Student: What is the target, and where does the binder sit on it?

Tutor: It is a DUF559 domain-containing protein from Sphingomonadales. The binder, a nanobody, sits on a largely hydrophobic patch formed by helical stretches near the start of the chain and farther along it.

Student: These are the sequences, each numbered sequentially rather than by an antibody scheme.

Target: MTLPEVLLWQLLKSRPTGLKFRKQHPIGDLVADFYCDATKTVIEVDGVVHDLGTQPESDLKRDTVLRARGYRVVRIPAVEVLRDPTAMVEAILAACHSAPPPSALRAATSPGGGGS

Starting nanobody: QVQLVESGGGLVQPGGSLRLSCAASGSSSSVISNGWYRQAPGKQRELVAHIFSYGFTNYADSVKGRFTISRDNAKNTVYLQMNSLKPEDTAVYYCNEAELDEDAGGGEDELLVRSWGQGTQVTVSS

The predicted pose of the binder on its target:
């Protein structure tokens, strides 16, 4: 696992909101970075935006296959995980429960904003 | 121009403890992580531990449960507490500071090391 994936897993392994996540989970011929079975949500950590030129097209084809198989697909930028892994987990949890992500709405009502 | 100075290395018996310090002269709000790395003779430099500005830590599997990274912001100093030392921990230990590389791809490429210390020798021998 890459460093962003390691940080993300430190939070996901604690079963946030009761959801169980698996790491490096096989789905057919594909291996998902993380997977939540209860919500059929695949989480992919994208590290390379401009390096290979074809990476976004390959990701689109992969996402299309997964969605055709009934999975939700959530893509999280690796640099954003390093910037704020807690915020990225909140975005993942929001995606697991709804689409679109309610992160802006939930940030406005977050207990952390009022807790101290 | 941040300068990093490691200290606290030395000779210790197996099972012993050492505390390394990494003092930074100057500071930058752009630093997101501090790290400890080590290099044994004839081997590549390897990660020992990271500490991030938001408080997360990450350890190499070989040191989990024995080493603890911490930071004293008032002293601008990062520490590595090393317990239950083994001969395989023998190496030169280096500290660093890193920023986000906003243009990088995945993995370790997202951290851009700003500076390295000169290193401190740790020798674990009976």
């Amino acid at each position: 696992m890459t460093l962003p994936e390691v940080l993300l897993w430190q939070l996901l392994k604690s079963r946030p909101t009761g959801l169980k996540f698996r790491k490096q989970h096989p789905i057919g011929d594909l291996v998902a970075d993380f997977y939540c079975d209860a919500t059929k949500t695949v989480i992919e950590v994208d590290g390379v935006v401009h390096d290979l030129g074809t990476q976004p097209e390959s990701d689109l084809k992969r996402d299309t296959v997964l969605r055709a198989r009934g999975y939700r697909v959530v893509r999280i930028p690796a640099v954003e995980v390093l910037r704020d892994p807690t915020a990225m987990v909140e975005a993942i949890l929001a995606a697991c429960h709804s689409a679109p992500p309610p992160s802006a709405l939930r940030a406005a009502t977050s207990p952390g904003g009022g807790g101290s | 121009q941040v300068q990093l100075v490691e200290s606290g290395g030395g000779l210790v018996q197996p099972g012993g403890s050492l505390r390394l310090s990494c003092a930074a002269s100057g500071s930058s709000s752009s630093v997101i992580s501090n790290g400890w790395y080590r290099q044994a003779p004839g081997k590549q430099r390897e990660l020992v531990a990271h500490i991030f500005s938001y408080g997360f830590t990450n350890y190499a599997d070989s040191v989990k449960g024995r080493f603890t990274i911490s930071r004293d912001n008032a002293k601008n100093t990062v520490y590595l507490q090393m317990n239950s030392l083994k001969p395989e921990d023998t190496a030169v230990y280096y500290c660093n500071e890193a920023e986000l590389d906003e243009d990088a791809g995945g993995g370790e490429d997202e951290l851009l090391v700003r500076s390295w210390g000169q290193g401190t020798q740790v020798t674990v021998s009976s």

How do we judge mutations to the nanobody?

Tutor: Each variant is compared with the baseline, the best design so far. All structures and changes in binding are computed predictions, with no measurement to confirm them.

Student: Take S33A with F56L. Ser33 in CDR1 has no steady contact, while Phe56 in CDR2 lies against the target's Leu11 and Pro85.

Tutor: The pair comes out ahead in the prediction and becomes the baseline. Leu56 keeps both partners and adds the target's Leu7, though the nanobody's His50 loses contact with Leu3. Leucine may fit this hydrophobic spot better than a flat ring, but Ala33, still without a steady contact, could contribute indirectly.

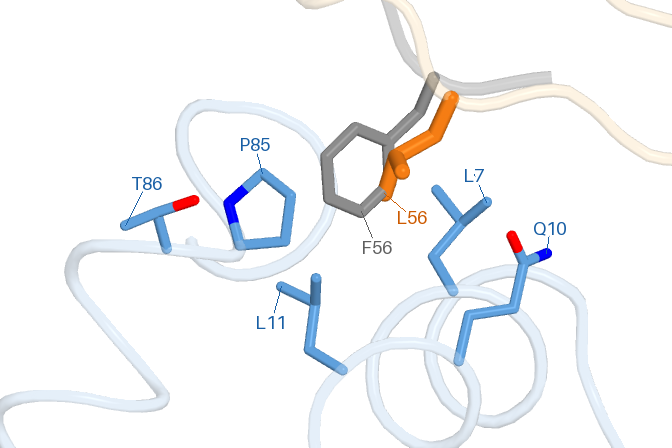
F56L beside the target's Leu7, Leu11 and Pro85, with the old side chain gray, the new one orange and target residues blue. Here and below, any dashes link polar atoms that lie close in one sampled model; the discussion ignores those that don't recur across predictions.

Student: What about D103N, G105A and E110L in CDR3? Asp103 and Gly105 have no steady partners, and Glu110 rests on the target's Leu82.

Tutor: This variant also comes out ahead, and all three mutations carry forward. Leu110 covers the target's Pro4, Ala78, Val79 and Leu82, Ala105 grazes Val49, and Asn103 stays free. Replacing a charge on a nonpolar surface is a plausible reason, though it isn't tested alone.

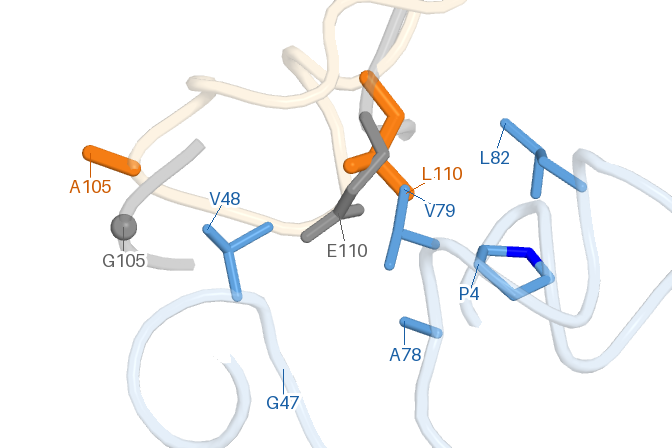
E110L and G105A near the target's Pro4, Val48, Ala78, Val79 and Leu82.

Student: Now A105S, G106E and L110F. Ala105 and Gly106 brush the target's Val49 and Val48 respectively, and Leu110 covers that nonpolar surface.

Tutor: The prediction puts it about level, so the baseline stays. Phe110 keeps leucine's partners, Glu106 brushes Val48 and Ser105 grazes the target's His50, while the nanobody's Leu111 loses Leu82. Position 110 seems to have room for a ring, with no evident gain.

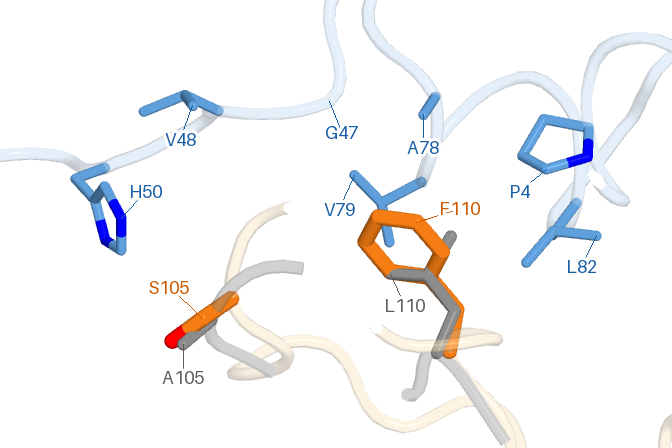
L110F and A105S near the target's Pro4, His50, Ala78, Val79 and Leu82.

Student: And I32V, F52L and N58K? Ile32 skims the target's Leu82 and Arg83. In CDR2, Phe52 sits on Leu3 and Leu7, and Asn58 on Leu3.

Tutor: They come out far behind, with no reliable predicted pose from which to read contacts. Losing the ring may leave the target's leucines poorly covered, but the other mutations could matter too.

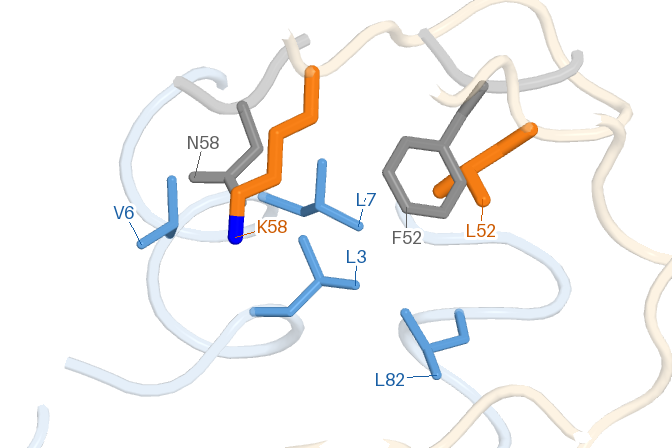
F52L and N58K beside the target's Leu3, Val6, Leu7 and Leu82.

Student: How about N58R with L100I? Asn58 touches the target's Leu3, and Leu100 in CDR3 meets Val79, Leu82 and Arg83.

Tutor: In the prediction, this one comes out behind. Arg58 still touches Leu3, and Ile100 keeps Leu82 and Arg83 but loses Val79. Isoleucine branches closer to the backbone, which may restrict its reach, although arginine might share the blame.

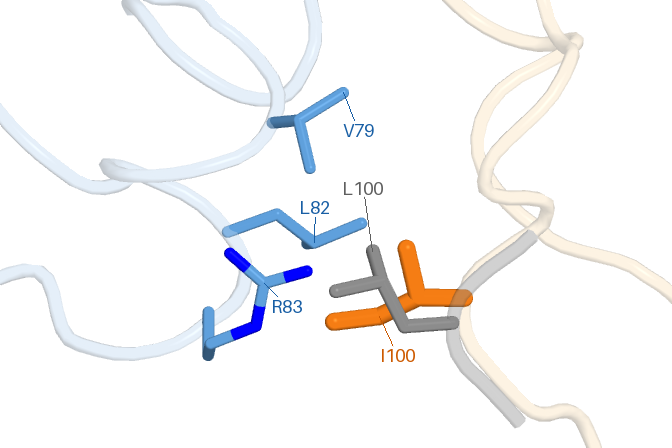
L100I beside the target's Val79, Leu82 and Arg83.

Student: Suppose we make I32N and F52A, changing the light contact with the target's Leu82 and Arg83 and the ring on Leu3 and Leu7.

Tutor: That comes out far behind, and the nanobody cannot be placed with confidence. Alanine's methyl group probably leaves a gap where the ring was, while the effect of a polar Asn32 can't be separated out.

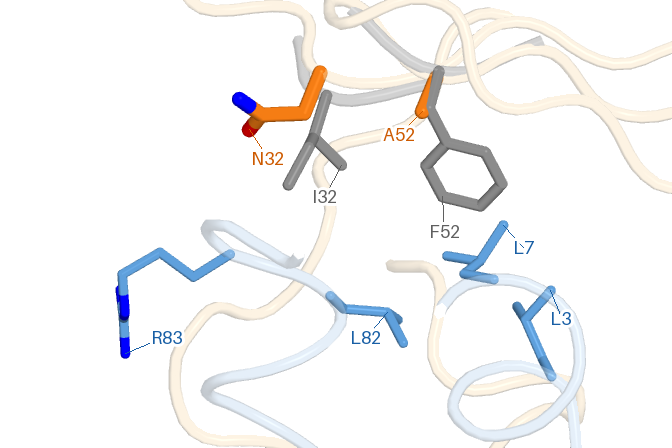
F52A and I32N, overlaid on the earlier design's pose, near the target's Leu3, Leu7, Leu82 and Arg83.

Student: What of Y54L with L100Q? Tyr54 in CDR2 lies against the target's Leu7, Leu82 and Pro85 and hydrogen-bonds to Leu82's backbone. Leu100 meets Val79, Leu82 and Arg83.

Tutor: The prediction has it far behind, without a dependable pose. Leucine lacks tyrosine's hydrogen-bonding hydroxyl, and glutamine brings a polar amide to a mostly nonpolar contact. Either could weaken the hold around Leu82.

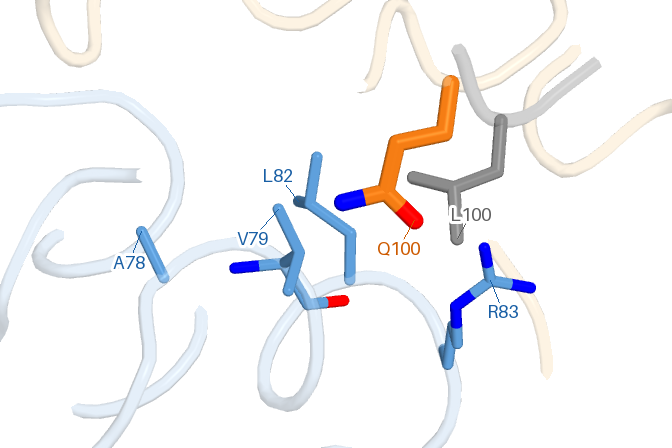
L100Q beside the target's Val79, Leu82 and Arg83.

Student: Consider F52E, N58L and G106M. Phe52 covers the target's Leu3 and Leu7, Asn58 touches Leu3, and Gly106 only brushes Val48.

Tutor: Together they come out far behind, leaving the pose uncertain. Burying a carboxylate against leucines is usually costly, so I suspect Glu52 most. This says little about Leu58 or Met106 individually.

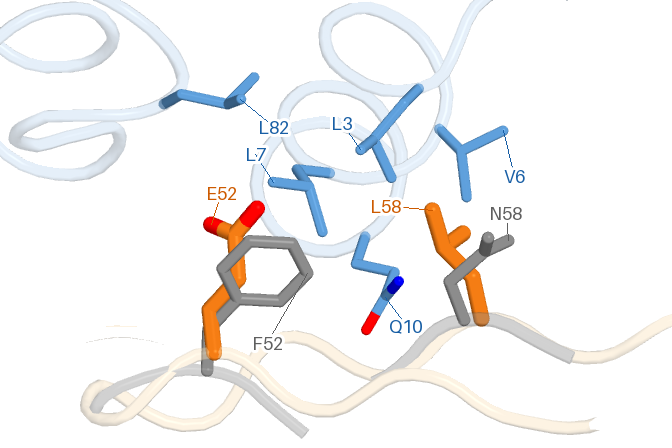
F52E and N58L, overlaid on the earlier design's pose, near the target's Leu3, Val6 and Leu7.

Student: What happens with F52L, L56Y and G106V? Phe52 and Gly106 have those same partners, and Leu56 nestles against the target's Leu7, Leu11 and Pro85.

Tutor: No trustworthy pose emerges, and the variant comes out far behind. Shrinking position 52 while enlarging 56 may distort the surface they jointly offer Leu7. Valine could also restrict a loop that glycine keeps flexible.

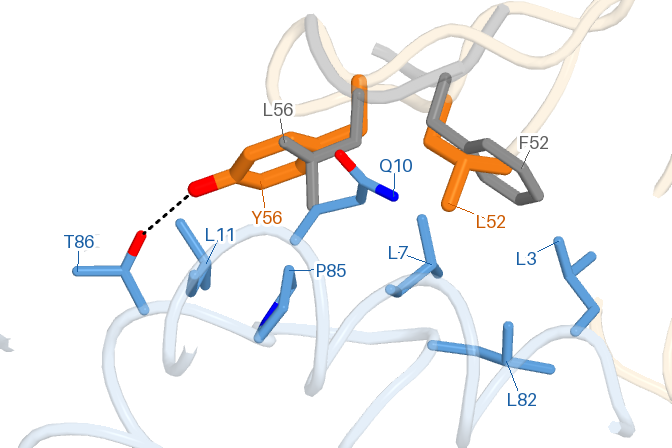
L56Y and F52L beside the target's Leu3, Leu7, Leu11 and Pro85.

Student: F52W with L56I keeps both positions hydrophobic. The old side chains share the target's Leu7, with Phe52 also on Leu3, and Leu56 on Leu11 and Pro85.

Tutor: It comes out far behind in the prediction, with no settled placement. Shape apparently matters as well as hydrophobicity: tryptophan may be too bulky, or isoleucine may branch in an awkward place.

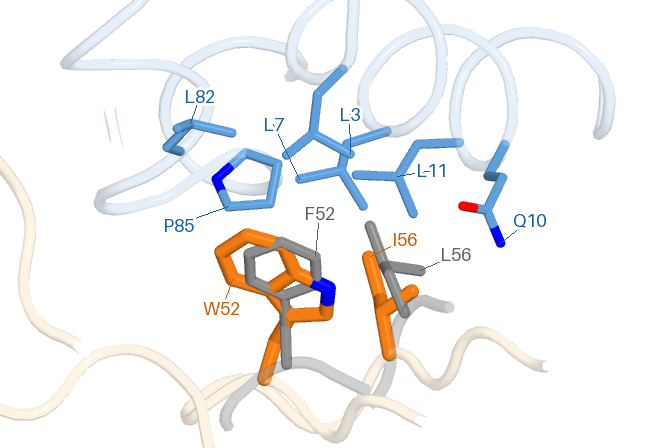
L56I and F52W beside the target's Leu3, Leu7, Leu11 and Pro85.

Student: How do N58D, D101N and G107S fare? Asn58 touches the target's Leu3, while Asp101 and Gly107 in CDR3 have no steady contacts.

Tutor: They come out ahead and form the new baseline. Ser107 rests against the target's Thr2 and Pro4, Asp58 adds Val6 to Leu3, and Asn101 grazes Val79, though the nanobody's Leu111 loses Leu3. The broader coverage may explain the predicted gain, but the contacts don't show why a negative charge would suit position 58.

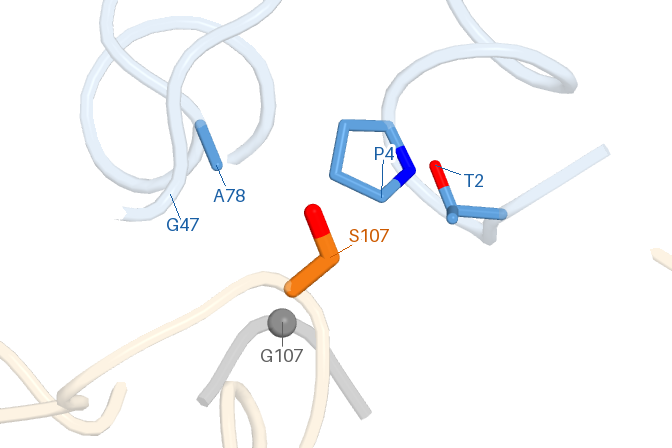
G107S beside the target's Thr2, Pro4, Gly47 and Ala78.

Student: Then L56M, L100Q and N101L? Leu56 now touches the target's Leu7, Gln10, Leu11 and Pro85. Leu100 meets Val79, Leu82 and Arg83, and Asn101 grazes Val79.

Tutor: This combination comes out far behind and yields no reliable pose. Both variants carrying Gln100 fare this way, which suggests that a polar group fits poorly there, although each has other mutations.

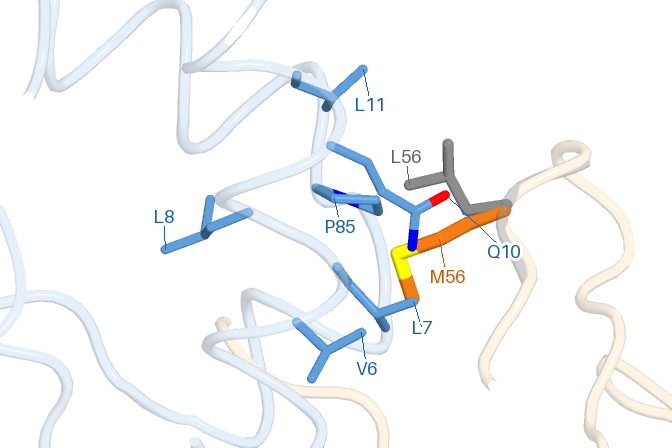
L56M, overlaid on the earlier design's pose, near the target's Leu7, Gln10, Leu11 and Pro85.

Student: Take Y54R, L56V and L110F. Tyr54 has its backbone hydrogen bond to the target's Leu82 and shares Leu7 and Pro85 with Leu56. Leu110 covers Pro4, Ala78, Val79 and Leu82.

Tutor: Far behind is the predicted result, with the placement unresolved. Phe110 appeared earlier in a level variant, so suspicion falls more on CDR2. Arginine puts a charge among nonpolar residues, and valine is shorter than leucine.

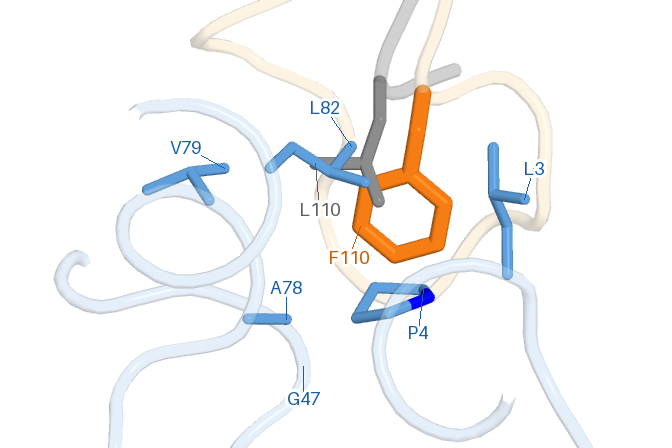
L110F beside the target's Pro4, Ala78, Val79 and Leu82.

Student: What about T57S, E102W and S107T? Thr57's backbone hydrogen-bonds to the target's Gln10, Glu102 forms a salt bridge with Arg83, and Ser107 touches Thr2 and Pro4.

Tutor: The variant comes out far behind, lacking a convincing pose. Tryptophan cannot form that salt bridge, whereas serine could in principle keep a backbone hydrogen bond. That points toward E102W, though Thr107's extra methyl might also crowd the target.

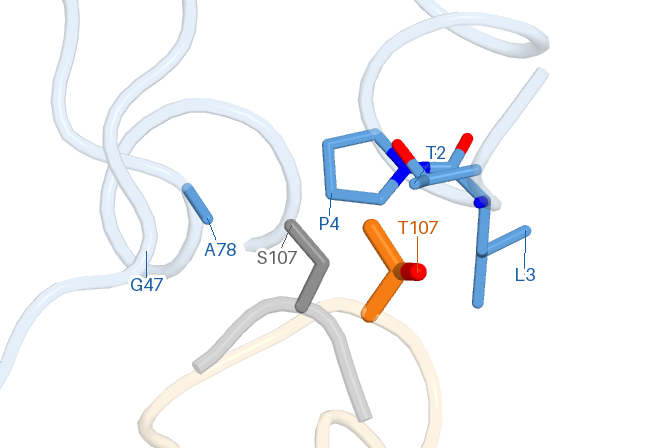
S107T, overlaid on the earlier design's pose, near the target's Thr2 and Pro4.

Student: And F52H with L110Q? Phe52 now touches the target's Leu3, Leu7 and Leu82, and Leu110 covers Pro4, Ala78, Val79 and Leu82.

Tutor: The prediction leaves this pair far behind and cannot settle on a pose. Both mutations bring polar groups to hydrophobic surfaces, where they would probably shed water without finding hydrogen-bond partners.

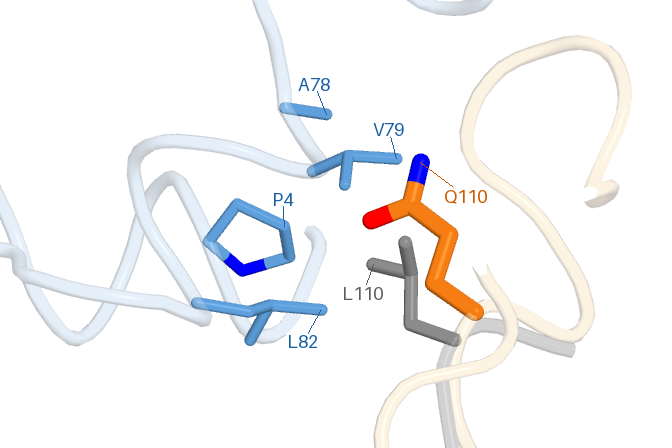
L110Q beside the target's Pro4, Ala78, Val79 and Leu82.

Student: Consider Y54N, L56A and L100P. Tyr54 and Leu56 share the target's Leu7 and Pro85, while Tyr54 and Leu100 both meet Leu82.

Tutor: It comes out far behind, with no credible modelled complex. All three replacements offer less nonpolar surface, and proline may also bend CDR3, so several causes are possible.

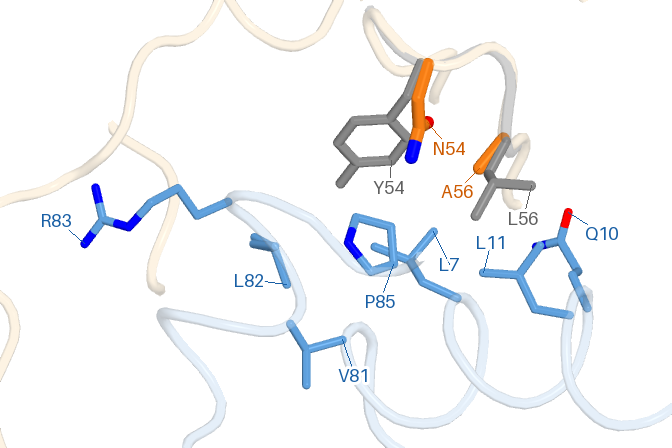
Y54N and L56A, overlaid on the earlier design's pose, near the target's Leu7, Leu11, Leu82 and Pro85.

Student: How about L56Y, S107T and L111F? Leu56 touches the target's Leu7, Gln10, Leu11 and Pro85, Ser107 meets Thr2 and Pro4, and Leu111 in CDR3 rests on Leu82.

Tutor: These come out far behind in the prediction, and the pose is uncertain. Each side chain grows, so crowding is a reasonable guess, though I can't say where.

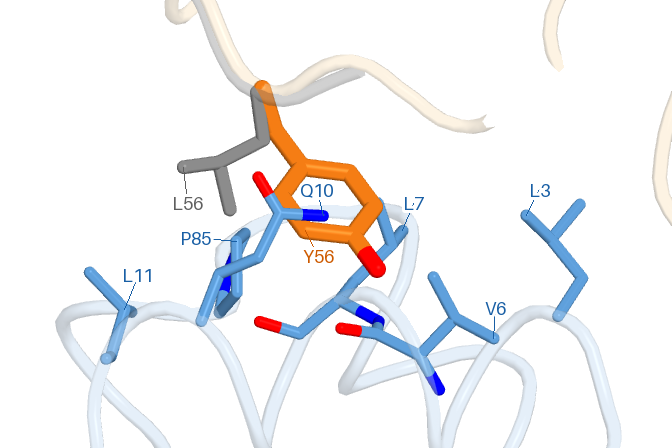
L56Y, overlaid on the earlier design's pose, near the target's Leu7, Gln10, Leu11 and Pro85.

Student: Which design is best overall?

Tutor: The one carrying S33A, F56L, N58D, D101N, D103N, G105A, G107S and E110L. It comes out far ahead of the start in the prediction, with a confidently modelled interface that includes a hydrogen bond between the backbones of its Gly106 and the target's Gly47.

Its sequence is: QVQLVESGGGLVQPGGSLRLSCAASGSSSSVIANGWYRQAPGKQRELVAHIFSYGLTDYADSVKGRFTISRDNAKNTVYLQMNSLKPEDTAVYYCNEAELNENAAGSEDLLLVRSWGQGTQVTVSS

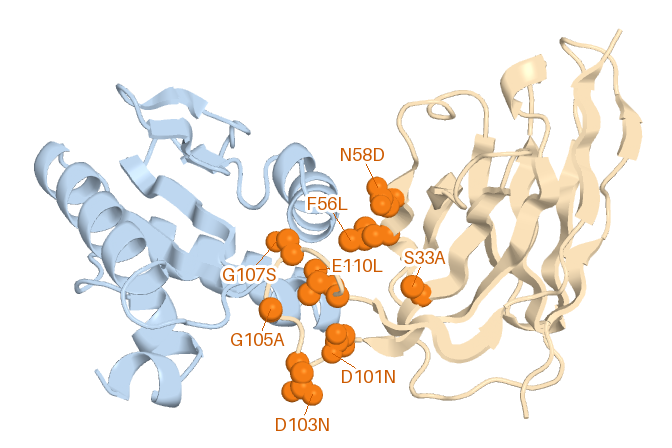
The whole final complex, with the target pale blue, the nanobody pale orange and side chains that differ from the start as orange spheres.

Student: So what does this target want from a binder?

Tutor: The predictions favor closely fitted hydrophobic side chains over the target's Leu3, Leu7, Leu82 and their neighbors. In CDR2, that means Phe52, Leu56 and Tyr54, which also hydrogen-bonds to the target's backbone. In CDR3, it means leucines at 100, 110 and 111, with phenylalanine apparently tolerable at 110.

Around that core, they favor the nanobody's Glu102 paired with the target's Arg83, Thr57's backbone bonded to Gln10, Asp58 beside Leu3 and Val6, and a small Ser107 against Thr2 and Pro4.

They argue against adding polar or charged groups to the core, reshaping its side chains or giving up the salt bridge. Because every variant combines mutations, individual preferences remain inferences. The most consistent warning is to avoid replacing Phe52 or Tyr54, since every variant that does comes out far behind in the prediction.